# Designing a minibinder against Skp

Our target is the chaperone protein Skp from Erwinia billingiae: MKSGSLLLLLTALTGGLLLSGCNDKGNEKVTMRFVNMDKVLQETGFAAQQASHLQAVRESLMAGEAKASESYAGMDEEKRQKASLADRQLLAVQWQAEKQAAHQRVTGMVKQASDSWMKEHGVSAIMPLSSAVAVSPEADVTEAIVASLKGKTVSFGTVPEITLKQDEKSKS

We start from this minibinder: MSEDEIVRILVEAAIAMRDEDEDEDDDDDDDEVLDELIPALEEILKHSPLAGYFPDLYEALKRRRRRRRQ

In silico complex, binder last:
């Protein structure tokens, strides 16, 4: 009877799926998790480290501005106005660059930790929590990312030193 | 292009040069931006008594513009 052969086929397929279910390889899904970036930066202490570095940067830029102001005293009015405007523009650009670079350093560390977490847990993406209307507690990986970064320090590079052009030429 | 955009791009270039990151493949497809940015930075540097990394940034931007012409 051909019906017995068909029943064995169906039984073998069902049993085979159950016995081989180690990886769930038949139904891969795109999975997403969510992270509260602000909470990560606060709880790891990275926001505090960034603020400390930027305070040092700001103090250095203020010292550079003071040096430039001393050099204005030897200039006529027109030259002084042009020099003062140029220095304010340069210092503003540098301040924005330093703020943005420091922020990229802290978010880069969080991204690296998030990439490692996704690889370890087989997750397709980690999204900012702010992009979602609602997130279940199981999809929120903020505390896991904080834990993976605990105790780490961020490297921001050196604080810039601002000098006068005339001083640099005399220091060959 | 606006002055705000010039400042923003100067900031991006300064960050890239400061971090010693090689300019990966997004390296300088903004040729028209460079044609505006370089004269603006040159004018600022002409009047400023400060040394910083901006003269190095200026030279790096000029090298980037020459590179793209080849």

Every structure and outcome here comes from a prediction model, not a measurement, and real binding may differ.

## The binder's loop and its neighboring helices

Against the target, the first candidate, L45R with S48E, makes for a far worse predicted binder. In the starting design, Leu45 ends helix 2 against Skp's Leu90, while Ser48, in the following loop, hydrogen-bonds to Skp's Asp87. With both mutations, the model cannot place the binder reliably. Glutamate beside aspartate may be repulsive, but either mutation could be responsible. The start remains our incumbent, the best design so far.

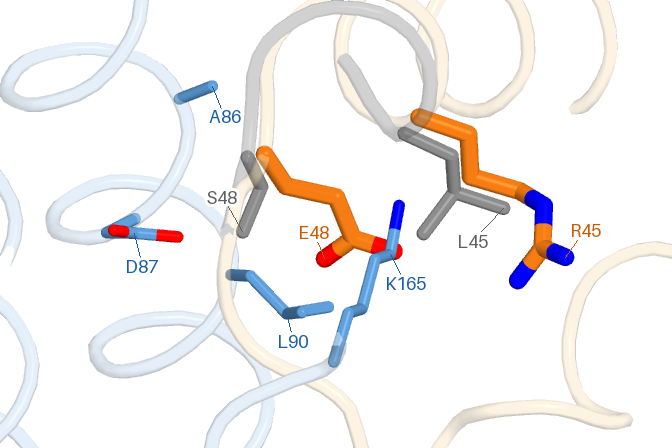
S48E and L45R near Skp's Ala86, Asp87, Leu90 and Lys165, with old side chains gray, new ones orange and target residues blue. Only one of the repeated predictions is pictured each time, with dashes for its possible hydrogen bonds; the text counts only contacts that most of the models share.

The way I see it, L10I, I44V and F54V together are a predicted loss for binding. Binder position 10, in helix 1, trades Skp's Val93 for Ala97. The valine at 44 no longer reaches Skp's Gln89, and the one at 54, in helix 3, keeps only Leu90. Smaller side chains probably cover this surface less well.

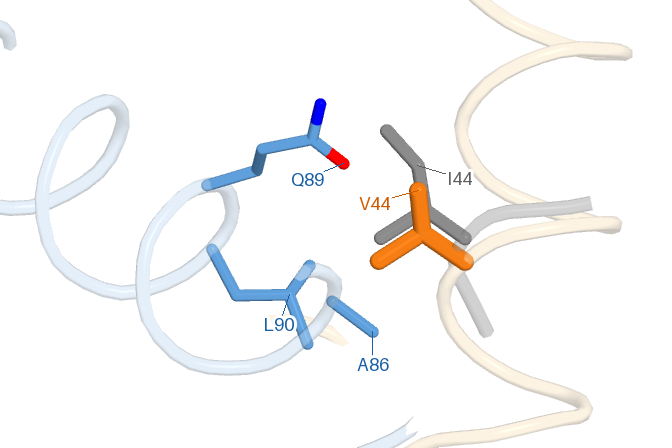
I44V beside Skp's Ala86, Gln89 and Leu90.

Introduced into the incumbent, D19W and H47N produce no net change in predicted binding. In helix 1, tryptophan reaches Skp's Ala101, Gln104 and Arg105, where aspartate had no stable contact. In helix 2, asparagine meets Skp's Lys82 as histidine did. The binder's Phe54, however, leaves Skp's Gln94. Added contact is no guarantee of progress, and the incumbent stays.

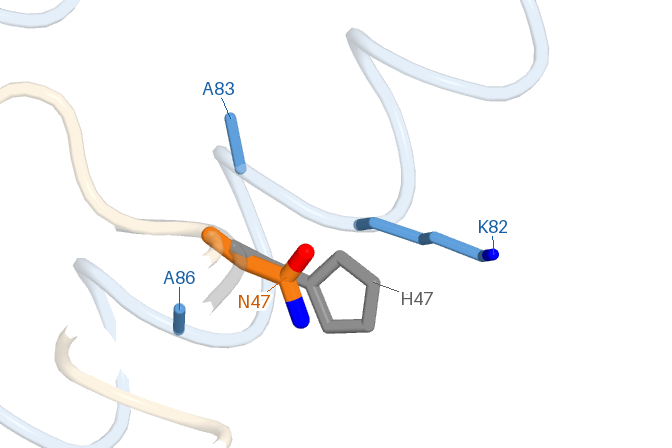
H47N beside Skp's Lys82, Ala83 and Ala86.

The next candidate, D19N, H47A and P49R, makes for a better binder in the model. The binder's Asn19 hydrogen-bonds to Skp's Gln104, and Ala47 still touches Lys82. In the loop, Arg49 keeps proline's contact with Skp's Tyr72 and its backbone pairing with Lys165, while adding Met75, a hydrogen bond to Ser71 and a salt bridge to Asp167. These polar links plausibly help, though I cannot divide the credit. All three mutations are carried forward.

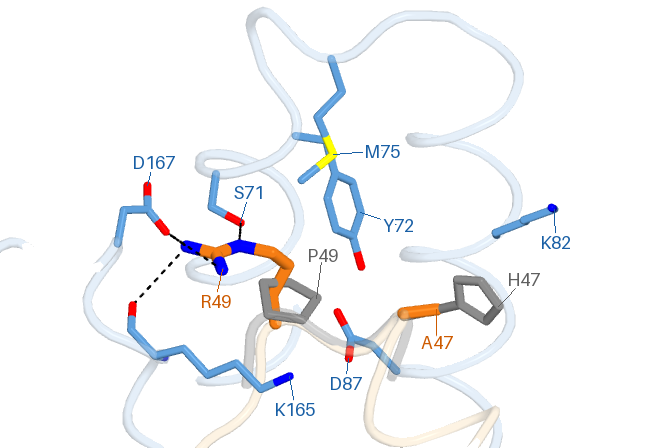
P49R and H47A among Skp's Ser71, Tyr72, Met75, Lys82, Asp87, Lys165 and Asp167.

As I read the prediction, S48F is a large loss for binding. The binder no longer finds a dependable position, and this time a lone mutation is responsible. Phenylalanine cannot replace serine's side-chain hydrogen bond to Skp's Asp87, and I suspect its ring is too bulky for the space.

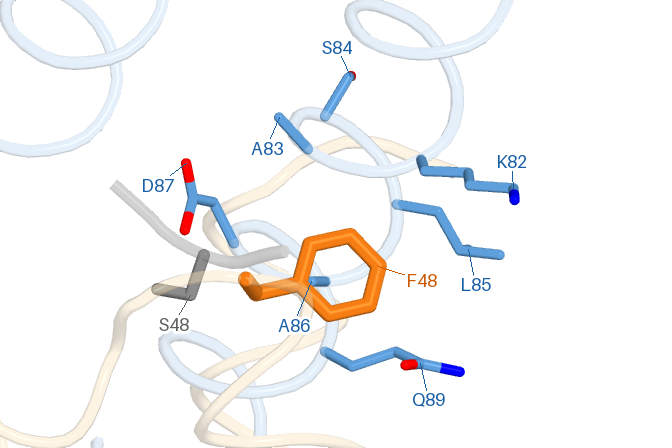
S48F, laid onto the earlier design's pose, beside Skp's Lys82, Ala83, Ala86 and Asp87.

## Early helix 1 and the loop

Introduced into the incumbent, V7F produces a predicted gain in binding. The binder's Val7, early in helix 1, has no consistent contact in that design, whereas phenylalanine lies against Skp's Ala92, Val93 and Gln96. The ring seems to span a gap that valine cannot. This candidate becomes the incumbent.

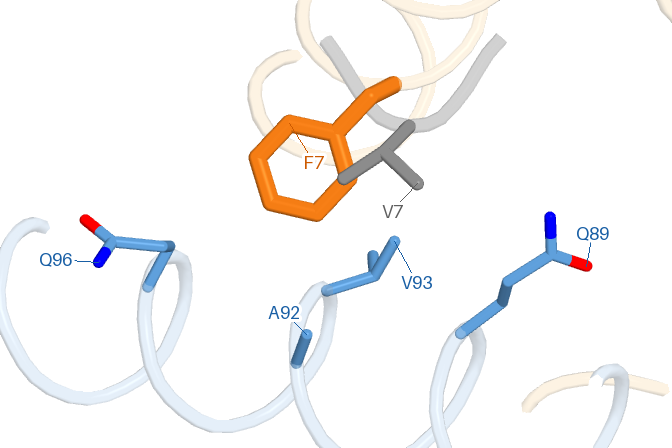
V7F beside Skp's Gln89, Ala92, Val93 and Gln96.

Against the target, F7E makes for a worse predicted binder. Glutamate only grazes Skp's Ala92 and Val93, and the contact with Gln96 disappears. A charged group is presumably a poor partner for this largely nonpolar patch, so we keep Phe7.

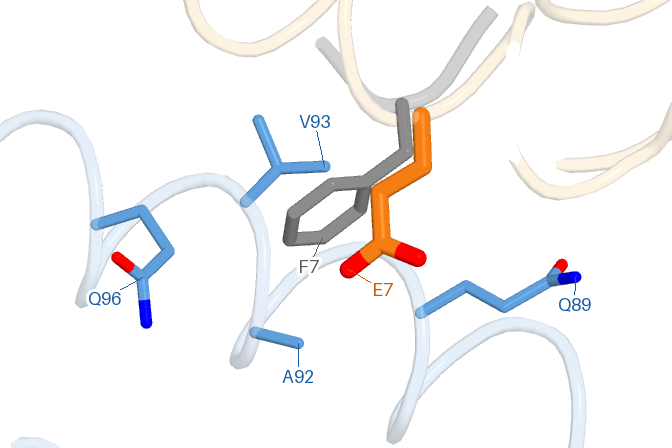
F7E beside Skp's Gln89, Ala92, Val93 and Gln96.

To my eye, S48K, R49K and Y53R are a large loss for modelled binding. These loop positions held Skp's Asp87, Tyr72 and Gln94, among others, and now no trustworthy complex emerges. Lysine could in principle pair with Skp's Asp87, but it may crowd the serine's site. The other mutations could also contribute.

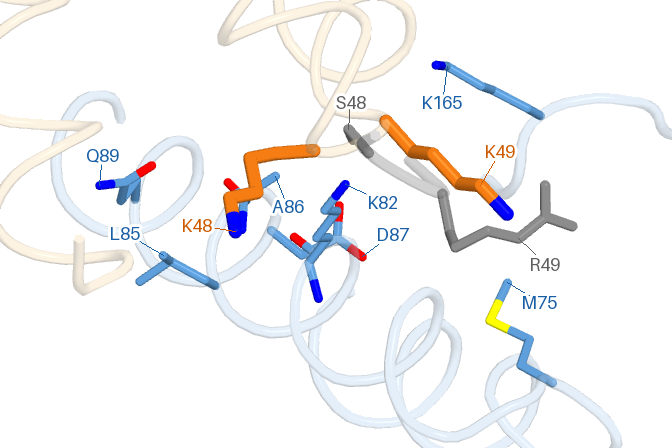
R49K and S48K, laid onto the earlier design's pose, near Skp's Met75, Lys82, Asp87 and Lys165.

Placed in the incumbent, F7M, L10V and L50M produce a loss in predicted binding. Of the ring's partners on Skp, the binder's Met7 retains only Val93, which Val10 also touches, as leucine did. In the loop, Met50 keeps Skp's Asp87, Leu91 and Ile162 but loses Ala68. Every replacement is hydrophobic, which suggests that shape matters too.

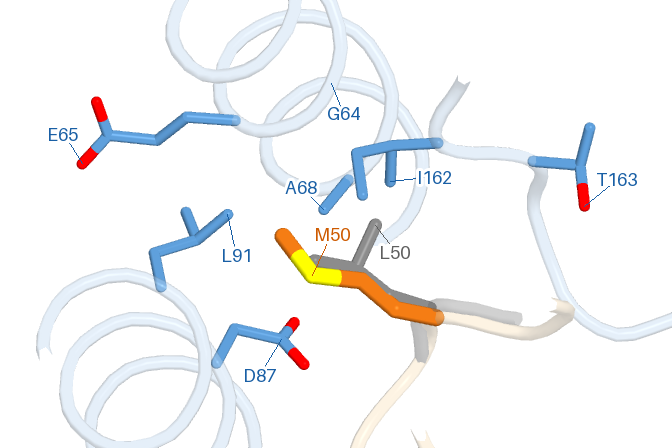
L50M among Skp's Gly64, Ala68, Asp87, Leu91 and Ile162.

The candidate with L10M, A14E and S48N makes for a much worse binder, by prediction. The binder's Met10 still meets Skp's Val93, while Glu14 brings a charge against Ala97, which alanine merely brushed. The binder's Asn48 gives up Skp's Asp87 for Ala86, Leu90 and another hydrogen bond to Lys165. Farther along helix 1, Arg18 loses packing against Skp's Glu98 and Ala101. The trouble may lie in the helix, the loop or both.

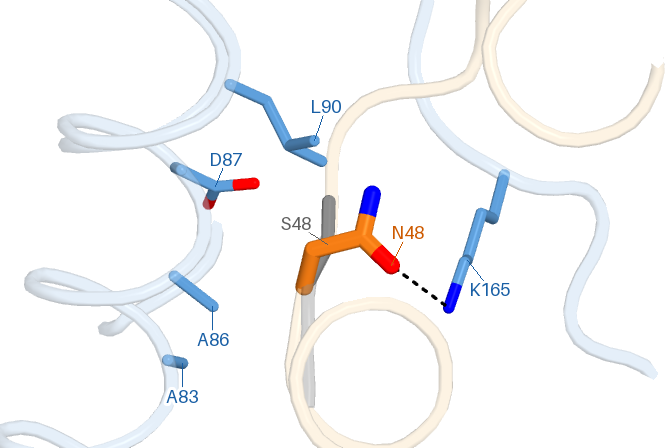
S48N among Skp's Ala83, Ala86, Asp87, Leu90 and Lys165.

## Late helix 1

The way I see it, R18H, N19S and L45I are a predicted loss for binding. The binder's Arg18 forms a salt bridge with Skp's Glu98 and hydrogen-bonds to the backbone of Phe156 and Thr158; histidine touches only Ala101. The binder's Ser19 drops asparagine's hydrogen bonds to Skp's Gln104 and Arg105, while Ile45 preserves the backbone bond to Lys165. The shorter polar side chains are my likeliest suspects.

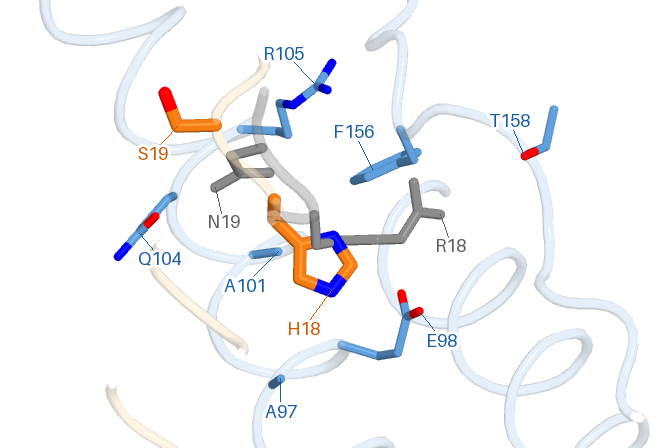
R18H and N19S near Skp's Glu98, Ala101, Gln104, Arg105, Phe156 and Thr158.

Introduced into the incumbent, D4E and I15A produce a gain in computed binding, and both stay. Neither acid at binder position 4 holds on to the target, and Ala15 touches Skp's Ala97, Gln100 and Ala101 just as isoleucine did. Perhaps alanine lets the helices sit more comfortably, but the contacts do not explain the gain. It even comes with the binder's Ser48 losing its hydrogen bond to Skp's Asp87.

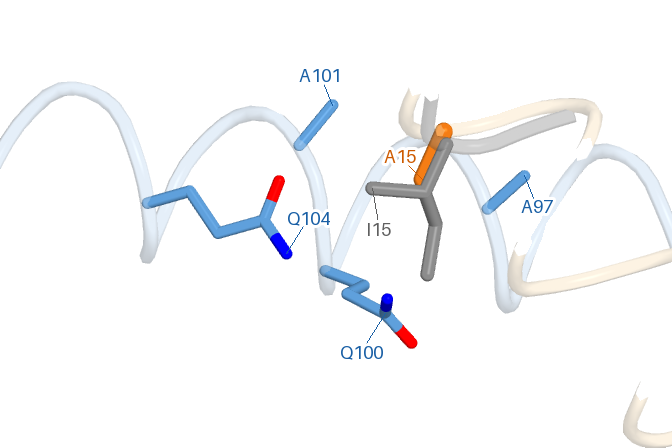
I15A facing Skp's Ala97, Gln100, Ala101 and Gln104.

## Across the loop and helices

Against the target, I44V, L45A and L50E make for a far worse predicted binder, with no convincing placement. The first two mutations trim helix 2, where Ile44 rests on Skp's Ala86 and Leu90. The third puts an acid where the binder's Leu50 nestles among Skp's Gly64, Ala68, Asp87, Leu91 and Ile162. Burying a negative charge beside an aspartate is probably costly, though it is not tested alone.

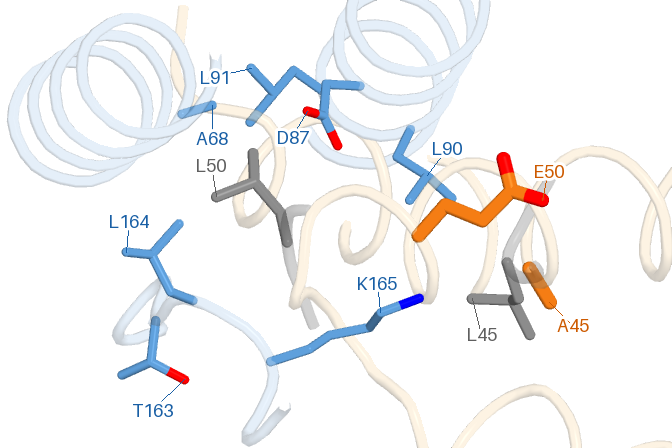
L50E and L45A, laid onto the earlier design's pose, near Skp's Ala68, Asp87, Leu90, Leu91 and Lys165.

As I read the model, V11M, L50M and Y53I are a large loss for binding. The binder's Val11 touches Skp's Val93, Gln96 and Ala97, but methionine keeps only Val93. The binder's Met50 loses Skp's Gly64, while Ile53 adds Leu90, Leu91 and Ile162 to tyrosine's Gln94. The whole binder shifts, and its Ala15 leaves Skp's Ala97 and Gln100. The new contacts seem not to compensate for unseating helix 1.

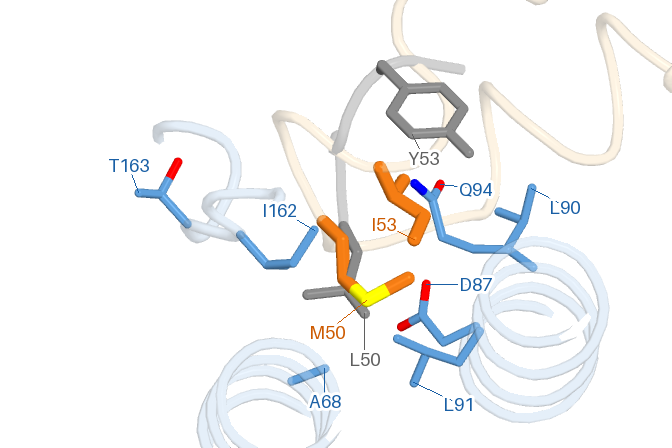
L50M and Y53I among Skp's Ala68, Asp87, Leu90, Leu91, Gln94 and Ile162.

Added to the incumbent, L10Q, V11D and E12R produce a large loss in predicted binding. The binder's Gln10 still reaches Skp's Val93 and adds Gln96, but Asp11 only skims Gln100, and Arg12 loses glutamate's faint touch there. The binder moves, pulling Phe7 off its patch. I infer that this face of helix 1 needs to stay nonpolar.

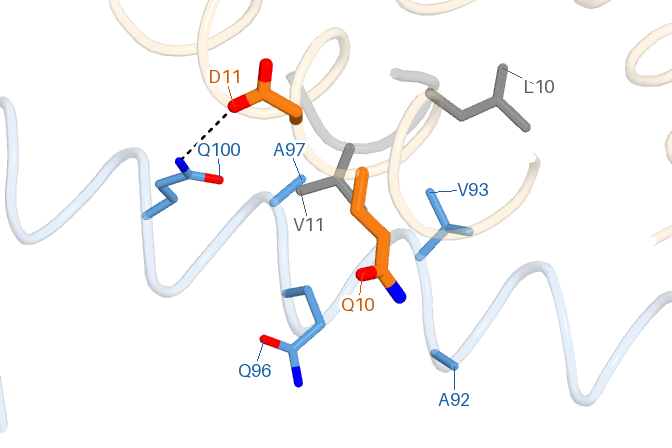
V11D and L10Q near Skp's Ala92, Val93, Gln96, Ala97 and Gln100.

Next, F7I with R18Y makes for a much worse binder in the prediction. The binder's Ile7 reaches only Skp's Val93. Its Tyr18 lies against Skp's Ala97 and Ala101, without arginine's salt bridge to Glu98 or hydrogen bond to the Thr158 backbone. Both changes remove contacts, and either could account for the drop.

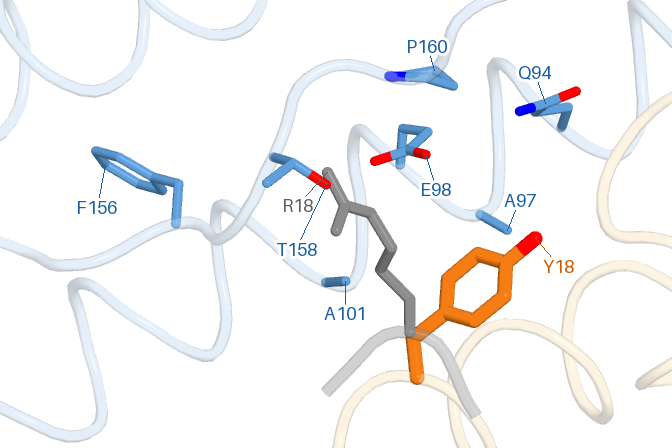
R18Y near Skp's Ala97, Glu98, Ala101, Phe156 and Thr158.

The way I see it, L41Y, A51R and Y53P are a predicted gain for binding. In helix 2, Tyr41 settles against Skp's Leu90, which leucine hardly reached. The binder's Arg51 keeps the backbone pairing with Skp's Thr163 and adds contact with Lys165. Binder position 53 trades Skp's Gln94 for Pro160, and Phe54 exchanges Skp's Val93 and Gln94 for Ile162. A closer fit to this target loop may help, with no single mutation proven responsible. All three are kept.

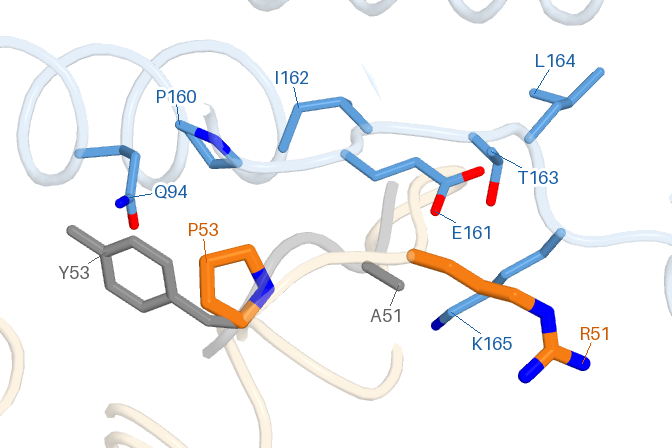
A51R and Y53P near Skp's Gln94, Pro160, Ile162, Thr163 and Lys165.

## What Skp wants from a binder

That last candidate is the best overall, predicted to bind far better than the start, with a confidently modelled interface: MSEEEIFRILVEAAAAMRNEDEDEDDDDDDDEVLDELIPAYEEILKASRLRGPFPDLYEALKRRRRRRRQ

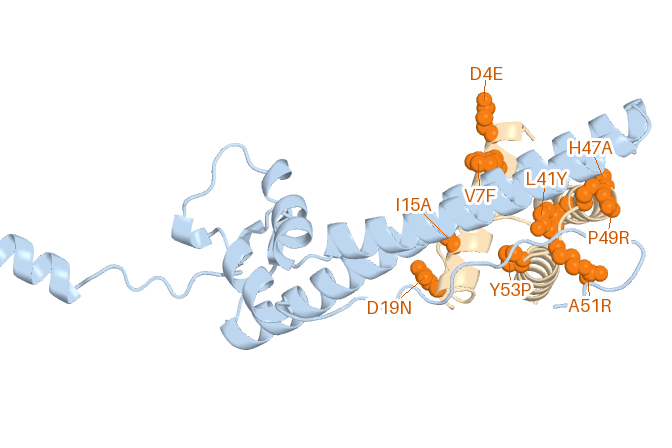
The final complex, with Skp pale blue, the binder pale orange and side chains that differ from the start as orange spheres.

On binder helix 1, the predictions favor a nonpolar face against Skp's Ala92 to Ala101: phenylalanine at 7, leucine at 10, valine at 11 and alanine at 15. Of these, only Phe7 is established by single mutations. Beyond them, they favor polar side chains with enough reach, Arg18 for Skp's Glu98 and Asn19 for Gln104 and Arg105.

Around Skp's Leu90, they favor substantial hydrophobic side chains at binder positions 41, 44, 45 and 54. In the binder's loop, they favor small Ser48 beside Skp's Asp87, Arg49 reaching Ser71 and Tyr72, Leu50 against Leu91 and Ile162, and Pro53 against Pro160. The backbones of the binder's Arg49 and Arg51 pair with Skp's Lys165 and Thr163.

The predictions argue against acids at binder positions 7, 11 and 50, replacing Arg18, and enlarging Ser48, although most of that evidence comes from combined mutations. Every candidate with a larger residue at 48 fares far worse in the model.